# Side-chain preferences of a minibinder against a Bacillaceae endonuclease

The site on this Bacillaceae endonuclease poses a problem of mixed chemistry. Its helices and adjoining strand place hydrophobic side chains among hydroxyls, acids and bases, so a binder must cover nonpolar surface while compensating the polar groups it takes out of water. All structures and binding effects described here are computed, and experiments would be needed to confirm them.

Target sequence: MYVLIGAVIIFIAHKVYRKKTQSKIDEKLRNSNINEIDKMDGDKFEEYLGSLFIALGYDTEVTKTSGDQGADLILRKNGNVIVVQAKRYSYNVGNSAVQEIFTAKNFYGANDAWVVTNSYFTKSAQELAKVNEVKLIDREQLIELSLQSLQIL

Starting minibinder, 91 residues: SEDETKKAFREVMAAVNNLAFAKKQLAKEEAENDPDEDVIKVHKRRARRTYKKLKANYKDWARRMKARGAKEDDEQKKVRKRYLAYKKEFE

The two are predicted to dock like this:
């Protein structure tokens, strides 16, 4: 009786310890990922996002031409075409990014339009995106996508 | 087809970039004053997994290039050089 109860207590304590340790590892990975992203210039950020979305299961193309009609990436999955604007900023992303990708959506005949940043969006950008059905992926959402891509790999 | 070969090359590029990222994060943790061995193990495991993906993707792309009689452009030559360096490291 006492030996079995002791084994159960040890087992539960070990499971709690493992959970706490994994949470600490995940936090370190989140911080390390975003710190590397913050050091990228705009071209590297676009290449990083290309590799990120491929790892997440999208057929992904990084656009290379000037006058690319406002999309930095084109994603394809399950018959959907998504145009993406990438903003690597030290400040909040404003309305212009939302306006630009919405225009690009129409030009490419895409189903969806996204703006992805290592930063945050202004309130007015969020309101404009909601009205125009533009998906916004801010710093926190990008961190989670980055961690998710590492777990798939 | 040419489109499938271009897609295969993008998969190679993605794997090279993902491996470079994992190795950079590994080196950063190893350089800490008090490195976390559990974090190191995570980065090492992911680097090995990403190398295996790179190898598979590279073989597929190289097979497609050969089947089409295609010549490598400058970007593709740089990617091949990066792959061969990783192959030497992991094998």
């Amino acid at each position: 009786m006492y030996v079995l109860i002791g084994a159960v207590i040890i087992f539960i304590a070990h499971k709690v310890y493992r959970k706490k340790t994994q949470s600490k590892i995940d936090e370190k990975l989140r911080n390390s990922n975003i710190n590397e992203i913050d050091k990228m210039d705009g071209d590297k950020f676009e290449e990083y996002l290309g590799s990120l979305f491929i790892a997440l299961g999208y057929d992904t193309e990084v656009t290379k031409t000037s006058g690319d009609q406002g999309a930095d990436l084109i994603l394809r999955k399950n018959g959907n075409v998504i145009v993406v604007q990438a903003k690597r900023y030290s400040y909040n992303v404003g309305n212009s990014a939302v306006q630009e990708i919405f225009t690009a959506k129409n030009f490419y005949g895409a189903n969806d339009a996204w703006v992805v940043t290592n930063s945050y969006f202004t309130k007015s950008a969020q309101e404009l995106a909601k009205v125009n059905e533009v998906k916004l992926i801010d710093r926190e959402q990008l961190i989670e996508l980055s961690l998710q891509s590492l777990q798939i790999l | 087809s040419e489109d499938e070969t271009k897609k295969a090359f993008r998969e190679v590029m993605a794997a090279v970039n993902n491996l470079a990222f994992a190795k950079k994060q590994l080196a950063k943790e190893e350089a800490e004053n008090d490195p976390d061995e559990d974090v190191i193990k995570v980065h090492k495991r992911r680097a090995r997994r990403t190398y295996k993906k790179l190898k598979a993707n590279y073989k597929d792309w190289a097979r497609r290039m050969k089947a089409r009689g295609a010549k490598e452009d400058d970007e593709q030559k740089k990617v091949r050089k990066r792959y061969l360096a990783y192959k030497k490291e992991f094998e």

Each candidate is compared with the parent sequence, the best design up to that point.

1. N17L replaces Asn17 in binder helix 1, which hydrogen-bonds to target Ser51. Introducing it is predicted to lower binding sharply. No reliable pose emerges, perhaps because leucine offers the serine hydroxyl no partner.

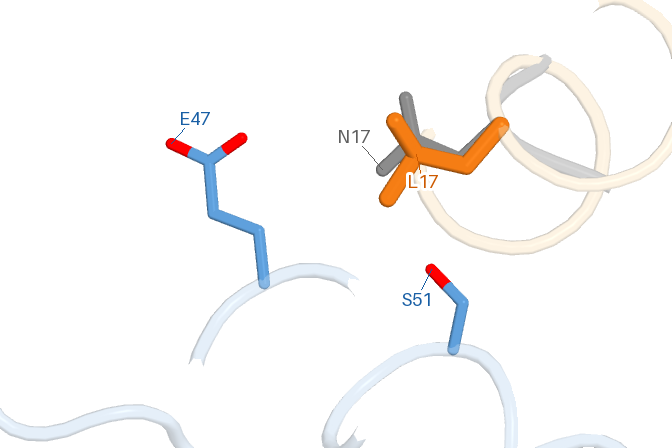
N17L overlaid on the parent's pose, with the old side chain gray, the new one orange, and target Glu47 and Ser51 blue. Throughout, dashed lines are the polar contacts of just the one model drawn; a bond that most other predictions lack is treated as absent in the text.

2. K28N changes Lys28 in binder helix 1, which forms a salt bridge with target Glu36 and lies near target Lys39. Predicted binding moves upward, and the mutation is carried forward. Asn28 hydrogen-bonds to Glu36, probably preserving a useful contact while relieving repulsion from Lys39.

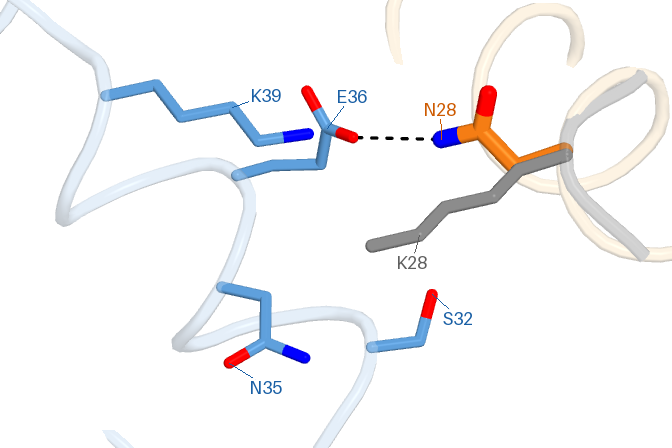
K28N with target Ser32, Asn35, Glu36 and Lys39.

3. N17K puts a positive charge in place of the binder amide that bonds to target Ser51. Modelled affinity falls, and Asn17 stays. The pose is again uncertain; lysine can donate hydrogen bonds but may be too long to reproduce this one.

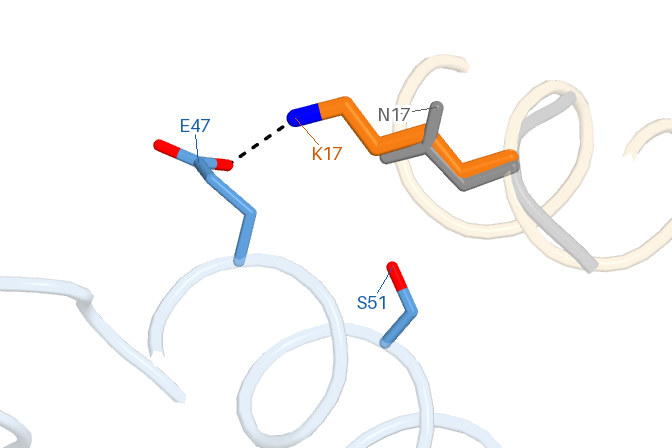
N17K with target Glu47 and Ser51.

4. R46Y alters Arg46 in binder helix 2, which rests against target Leu150. It yields a stronger predicted binder and joins the parent sequence. Tyr46 contacts both target Leu150 and Leu153, suggesting that an aromatic ring suits this nonpolar patch better than a charged group.

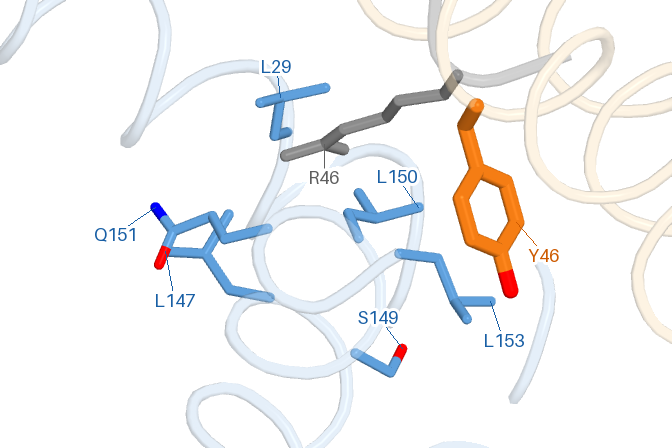
R46Y with target residues including Leu29, Leu150, Gln151 and Leu153.

5. R49K shortens Arg49 in binder helix 2, which lies against target Leu153 and hydrogen-bonds to its backbone. The candidate is predicted to underperform the parent sequence. Lys49 keeps the packing without the bond; elsewhere, binder Asn18 loses its bond to the target Ser51 backbone, while binder Arg10 gains a salt bridge to target Glu61. The losses may together outweigh the gain.

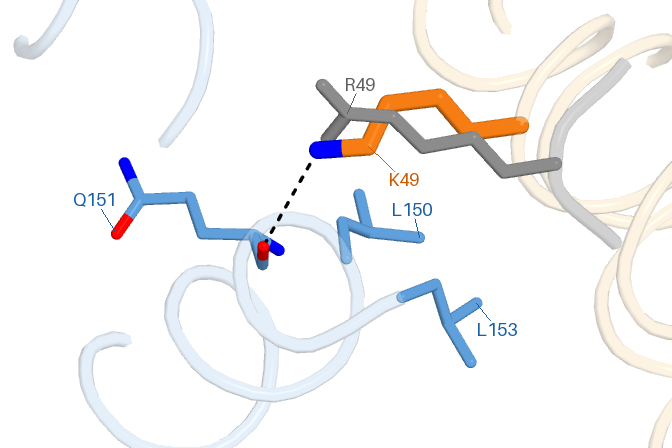
R49K with target Leu150, Gln151 and Leu153.

6. R10Y replaces Arg10 in binder helix 1, which pairs with target Asp59 and hydrogen-bonds to the target Thr60 backbone. Its computed effect is to weaken binding greatly. Tyr10 only grazes target Lys64, so the likely cost is the lost attachment to the acidic strand.

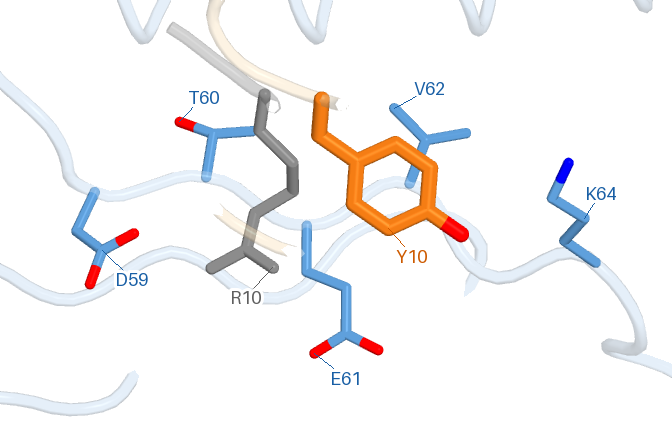
R10Y with target Asp59, Thr60, Glu61, Val62 and Lys64.

7. A14L enlarges Ala14 in binder helix 1, which sits against target Ser51 and Ile54. Introducing it is expected to lower binding. Leu14 reaches target Glu47, Gly50 and Val62, and its backbone bonds to Ser51, but binder Arg10 loses its links to target Asp59 and Thr60. Although binder Lys7 now pairs with Asp59, the added bulk appears to disturb the fit.

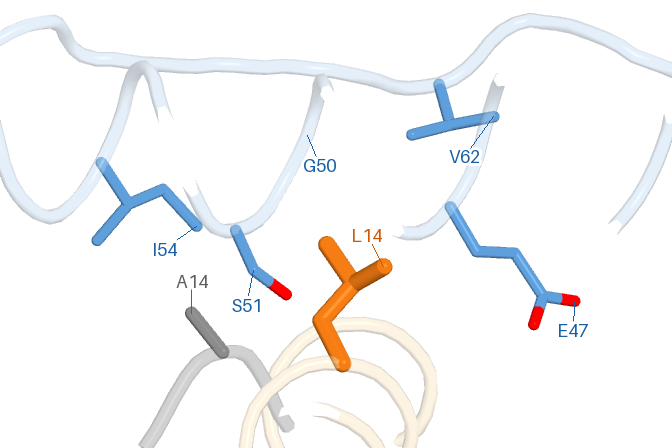
A14L with target Glu47, Gly50, Ser51, Ile54 and Val62.

8. F21V removes the ring of Phe21 in binder helix 1, which contacts target Glu36, Met40 and Tyr48. Predicted affinity falls steeply. The binder cannot be placed with confidence, plausibly because valine is too short to span the surface that the ring covers.

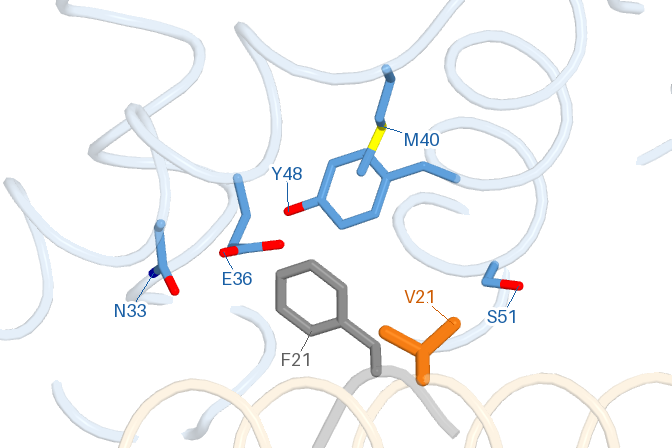
F21V with target Asn33, Glu36, Met40, Tyr48 and Ser51.

9. Q25D changes Gln25 in binder helix 1, which hydrogen-bonds to target Ser32 and Asn33. It leaves a much weaker predicted binder, with no well-defined pose. Aspartate has less reach and may also be repelled by nearby target Glu36.

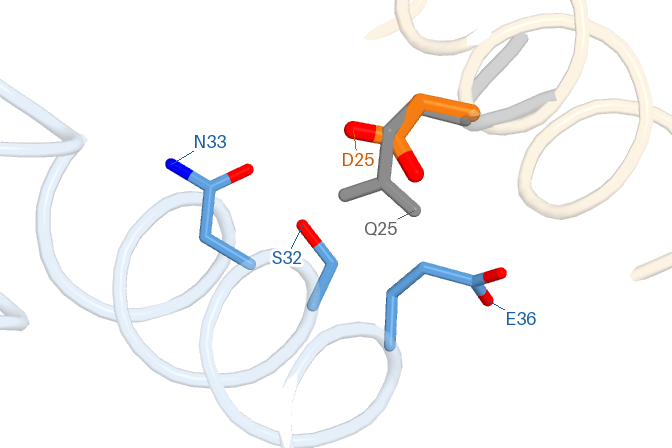
Q25D overlaid on the parent's pose, with target Ser32, Asn33 and Glu36.

10. A14V places a branched side chain where binder Ala14 meets target Ser51 and Ile54. In the prediction it trails the parent sequence by a wide margin. No dependable pose is found; branching next to the backbone probably crowds the interface, and valine also favors helices less than alanine does.

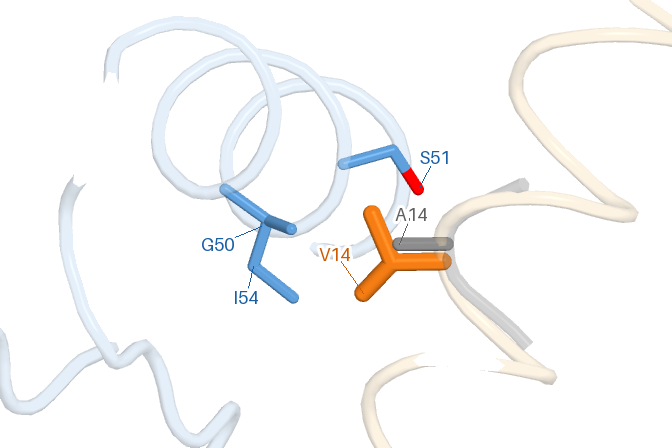
A14V overlaid on the parent's pose, with target Gly50, Ser51 and Ile54.

11. N18L replaces Asn18 in binder helix 1, which touches target Ser51 and bonds to its backbone. Its predicted effect is to strengthen binding greatly, and it is carried forward. Leu18 packs against target Tyr48 and Ser51, binder Phe21 adds contacts with target Ile37 and Leu150, and binder Gln25 rearranges its hydrogen bonds. A more continuous hydrophobic patch probably more than repays the lost bond.

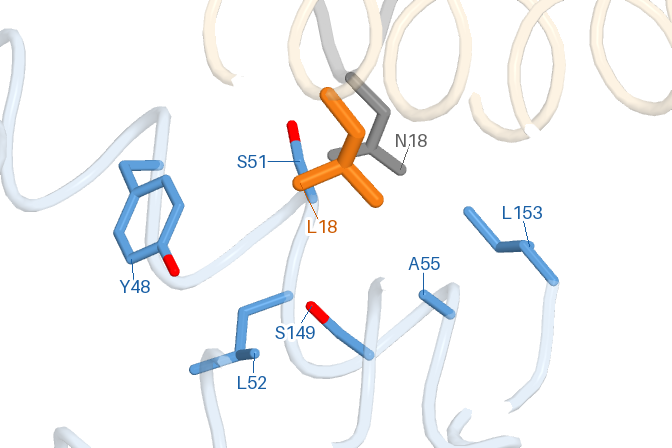
N18L with target residues including Tyr48, Ser51, Leu52 and Leu153.

12. Q25L removes the amide through which binder Gln25 bonds to target Ser32 and the target Asn33 backbone. Introducing it is predicted to leave binding about the same, and Gln25 is retained. Leu25 lies against target Ser32, Asn33 and Glu36, so packing can apparently substitute for hydrogen bonding. Aspartate's penalty therefore more likely reflects charge or poorer packing.

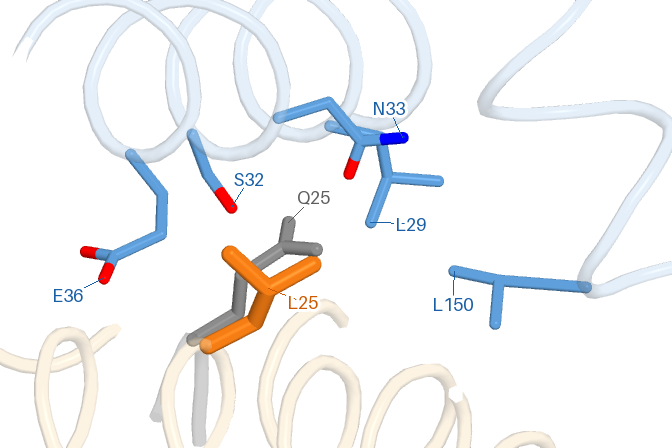
Q25L with target Leu29, Ser32, Asn33, Glu36 and Leu150.

13. R49K recurs in a parent sequence whose Arg49 touches target Leu153 and bonds to the backbones of target Leu150, Gln151 and Leu153. Predicted binding shows no clear shift, and arginine stays. Lys49 keeps only the Leu153 packing, while binder Asn17 gains contact with target Glu47 and binder Phe21 loses Leu150. The contacts do not explain why lysine is tolerated here but not earlier.

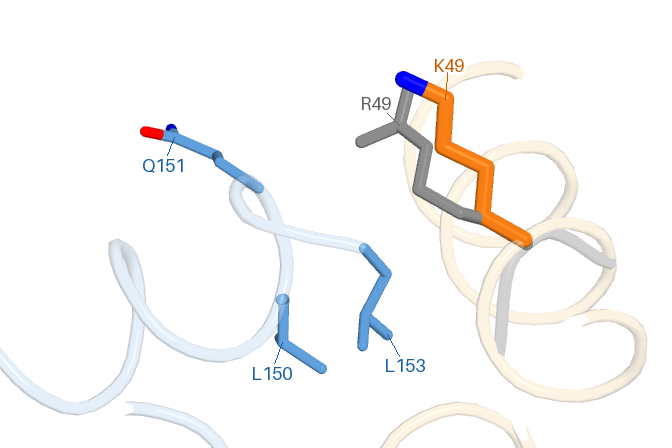
R49K with target Leu150, Gln151 and Leu153.

14. E11M changes Glu11 in binder helix 1, which only brushes target Ile54. Computed affinity stays roughly level, and the mutation is not kept. Met11 makes equally marginal contact, suggesting a peripheral position. Binder Lys24 also comes near target Lys44, without evident cost.

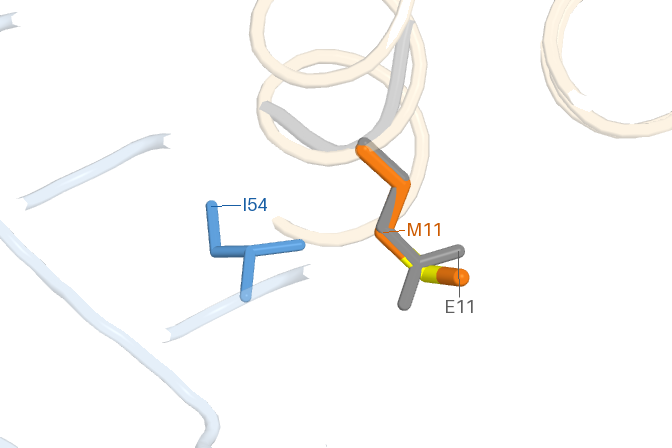
E11M with target Ile54.

15. A14Q introduces a long polar side chain where binder Ala14 faces target Ser51 and Ile54. The result is a far weaker predicted binder. Gln14 touches Ile54 and bonds to the target Thr60 backbone, and its own backbone bonds to Ser51. Despite other gains, binder Arg10 loses its salt bridge to target Asp59, binder Asn17 its bond to Ser51, and binder Phe21 its contact with target Ile37. Size again seems responsible.

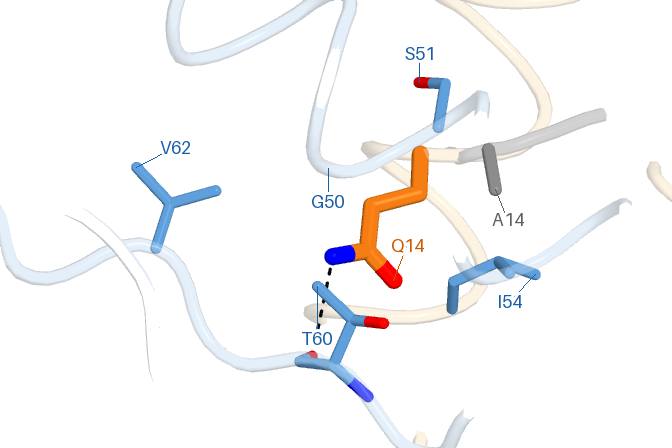
A14Q with target Gly50, Ser51, Ile54, Thr60 and Val62.

16. N28T exchanges binder Asn28, a hydrogen-bond partner of target Glu36, for threonine. The candidate roughly matches the parent sequence in predicted binding and is not adopted. Thr28 also bonds to Glu36, and binder His43 gains a bond to target Ser32. A hydroxyl appears to serve as well as an amide here.

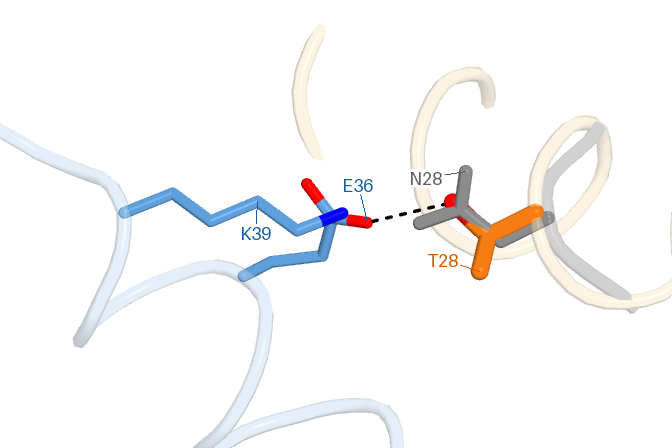
N28T with target Glu36 and Lys39.

17. R49W puts an indole where binder Arg49 bonds to the backbones of target Leu150, Gln151 and Leu153. Its modelled effect is to weaken binding. Trp49 rests against Gln151 and Leu153 without those bonds. Because lysine loses them harmlessly in this same parent sequence, tryptophan's bulk or lack of positive charge is the likelier cause.

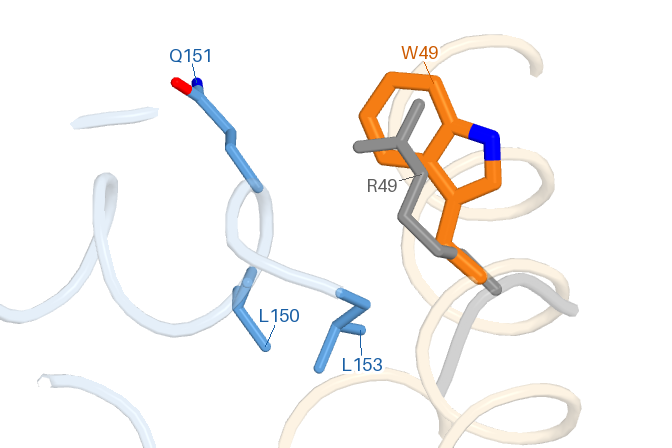
R49W with target Leu150, Gln151 and Leu153.

18. N28D converts binder Asn28, bonded to target Glu36, into an acid. Introducing it is predicted to leave binding essentially intact, and Asn28 remains. Asp28 forms a salt bridge with target Lys39 but lies near Glu36, so attraction and repulsion may cancel.

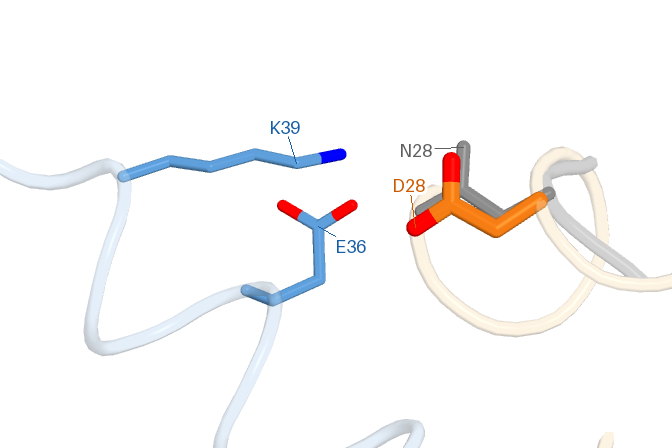
N28D with target Glu36 and Lys39.

The best design overall is candidate 11, which combines K28N, R46Y and N18L. Its interface is modelled with confidence, and it is predicted to bind far better than the starting design.

Final sequence: SEDETKKAFREVMAAVNLLAFAKKQLANEEAENDPDEDVIKVHKRYARRTYKKLKANYKDWARRMKARGAKEDDEQKKVRKRYLAYKKEFE

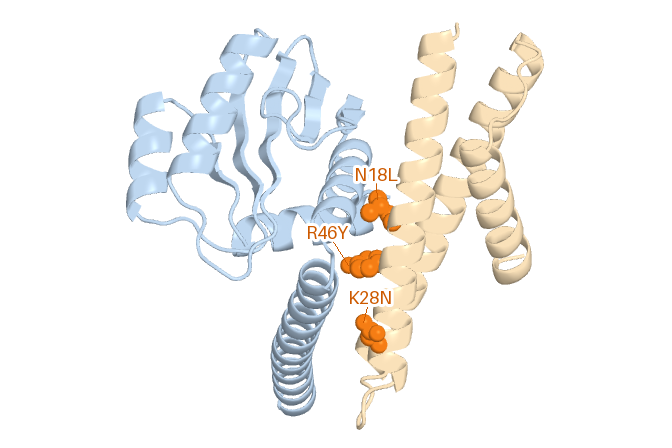
The final complex, with the target pale blue, the binder pale orange and side chains that differ from the start as orange spheres.

Against this target, the predictions favor a binder whose first helix presents a hydrophobic center flanked by polar contacts. Binder Leu18 and Phe21 form that center around target Tyr48, with leucine preferred to asparagine at 18 and the aromatic ring to valine at 21. Binder Arg10 engages the acidic strand, and binder Asn17 supplies a short amide for target Ser51. Between them, position 14 favors alanine over every larger residue tried, even those that add contacts of their own.

Other binder positions allow more choice. Position 25 accepts glutamine or leucine, and position 28 accepts asparagine, threonine or aspartate, while position 11 is indifferent to the one change tried. On helix 2, the predictions favor tyrosine at 46 against the target's C-terminal leucines and arginine at 49, where lysine suffices in only one of the two backgrounds. They argue against tyrosine at 10, bulk at 14, leucine or lysine at 17, loss of the ring at 21, aspartate at 25, lysine at 28 and tryptophan at 49.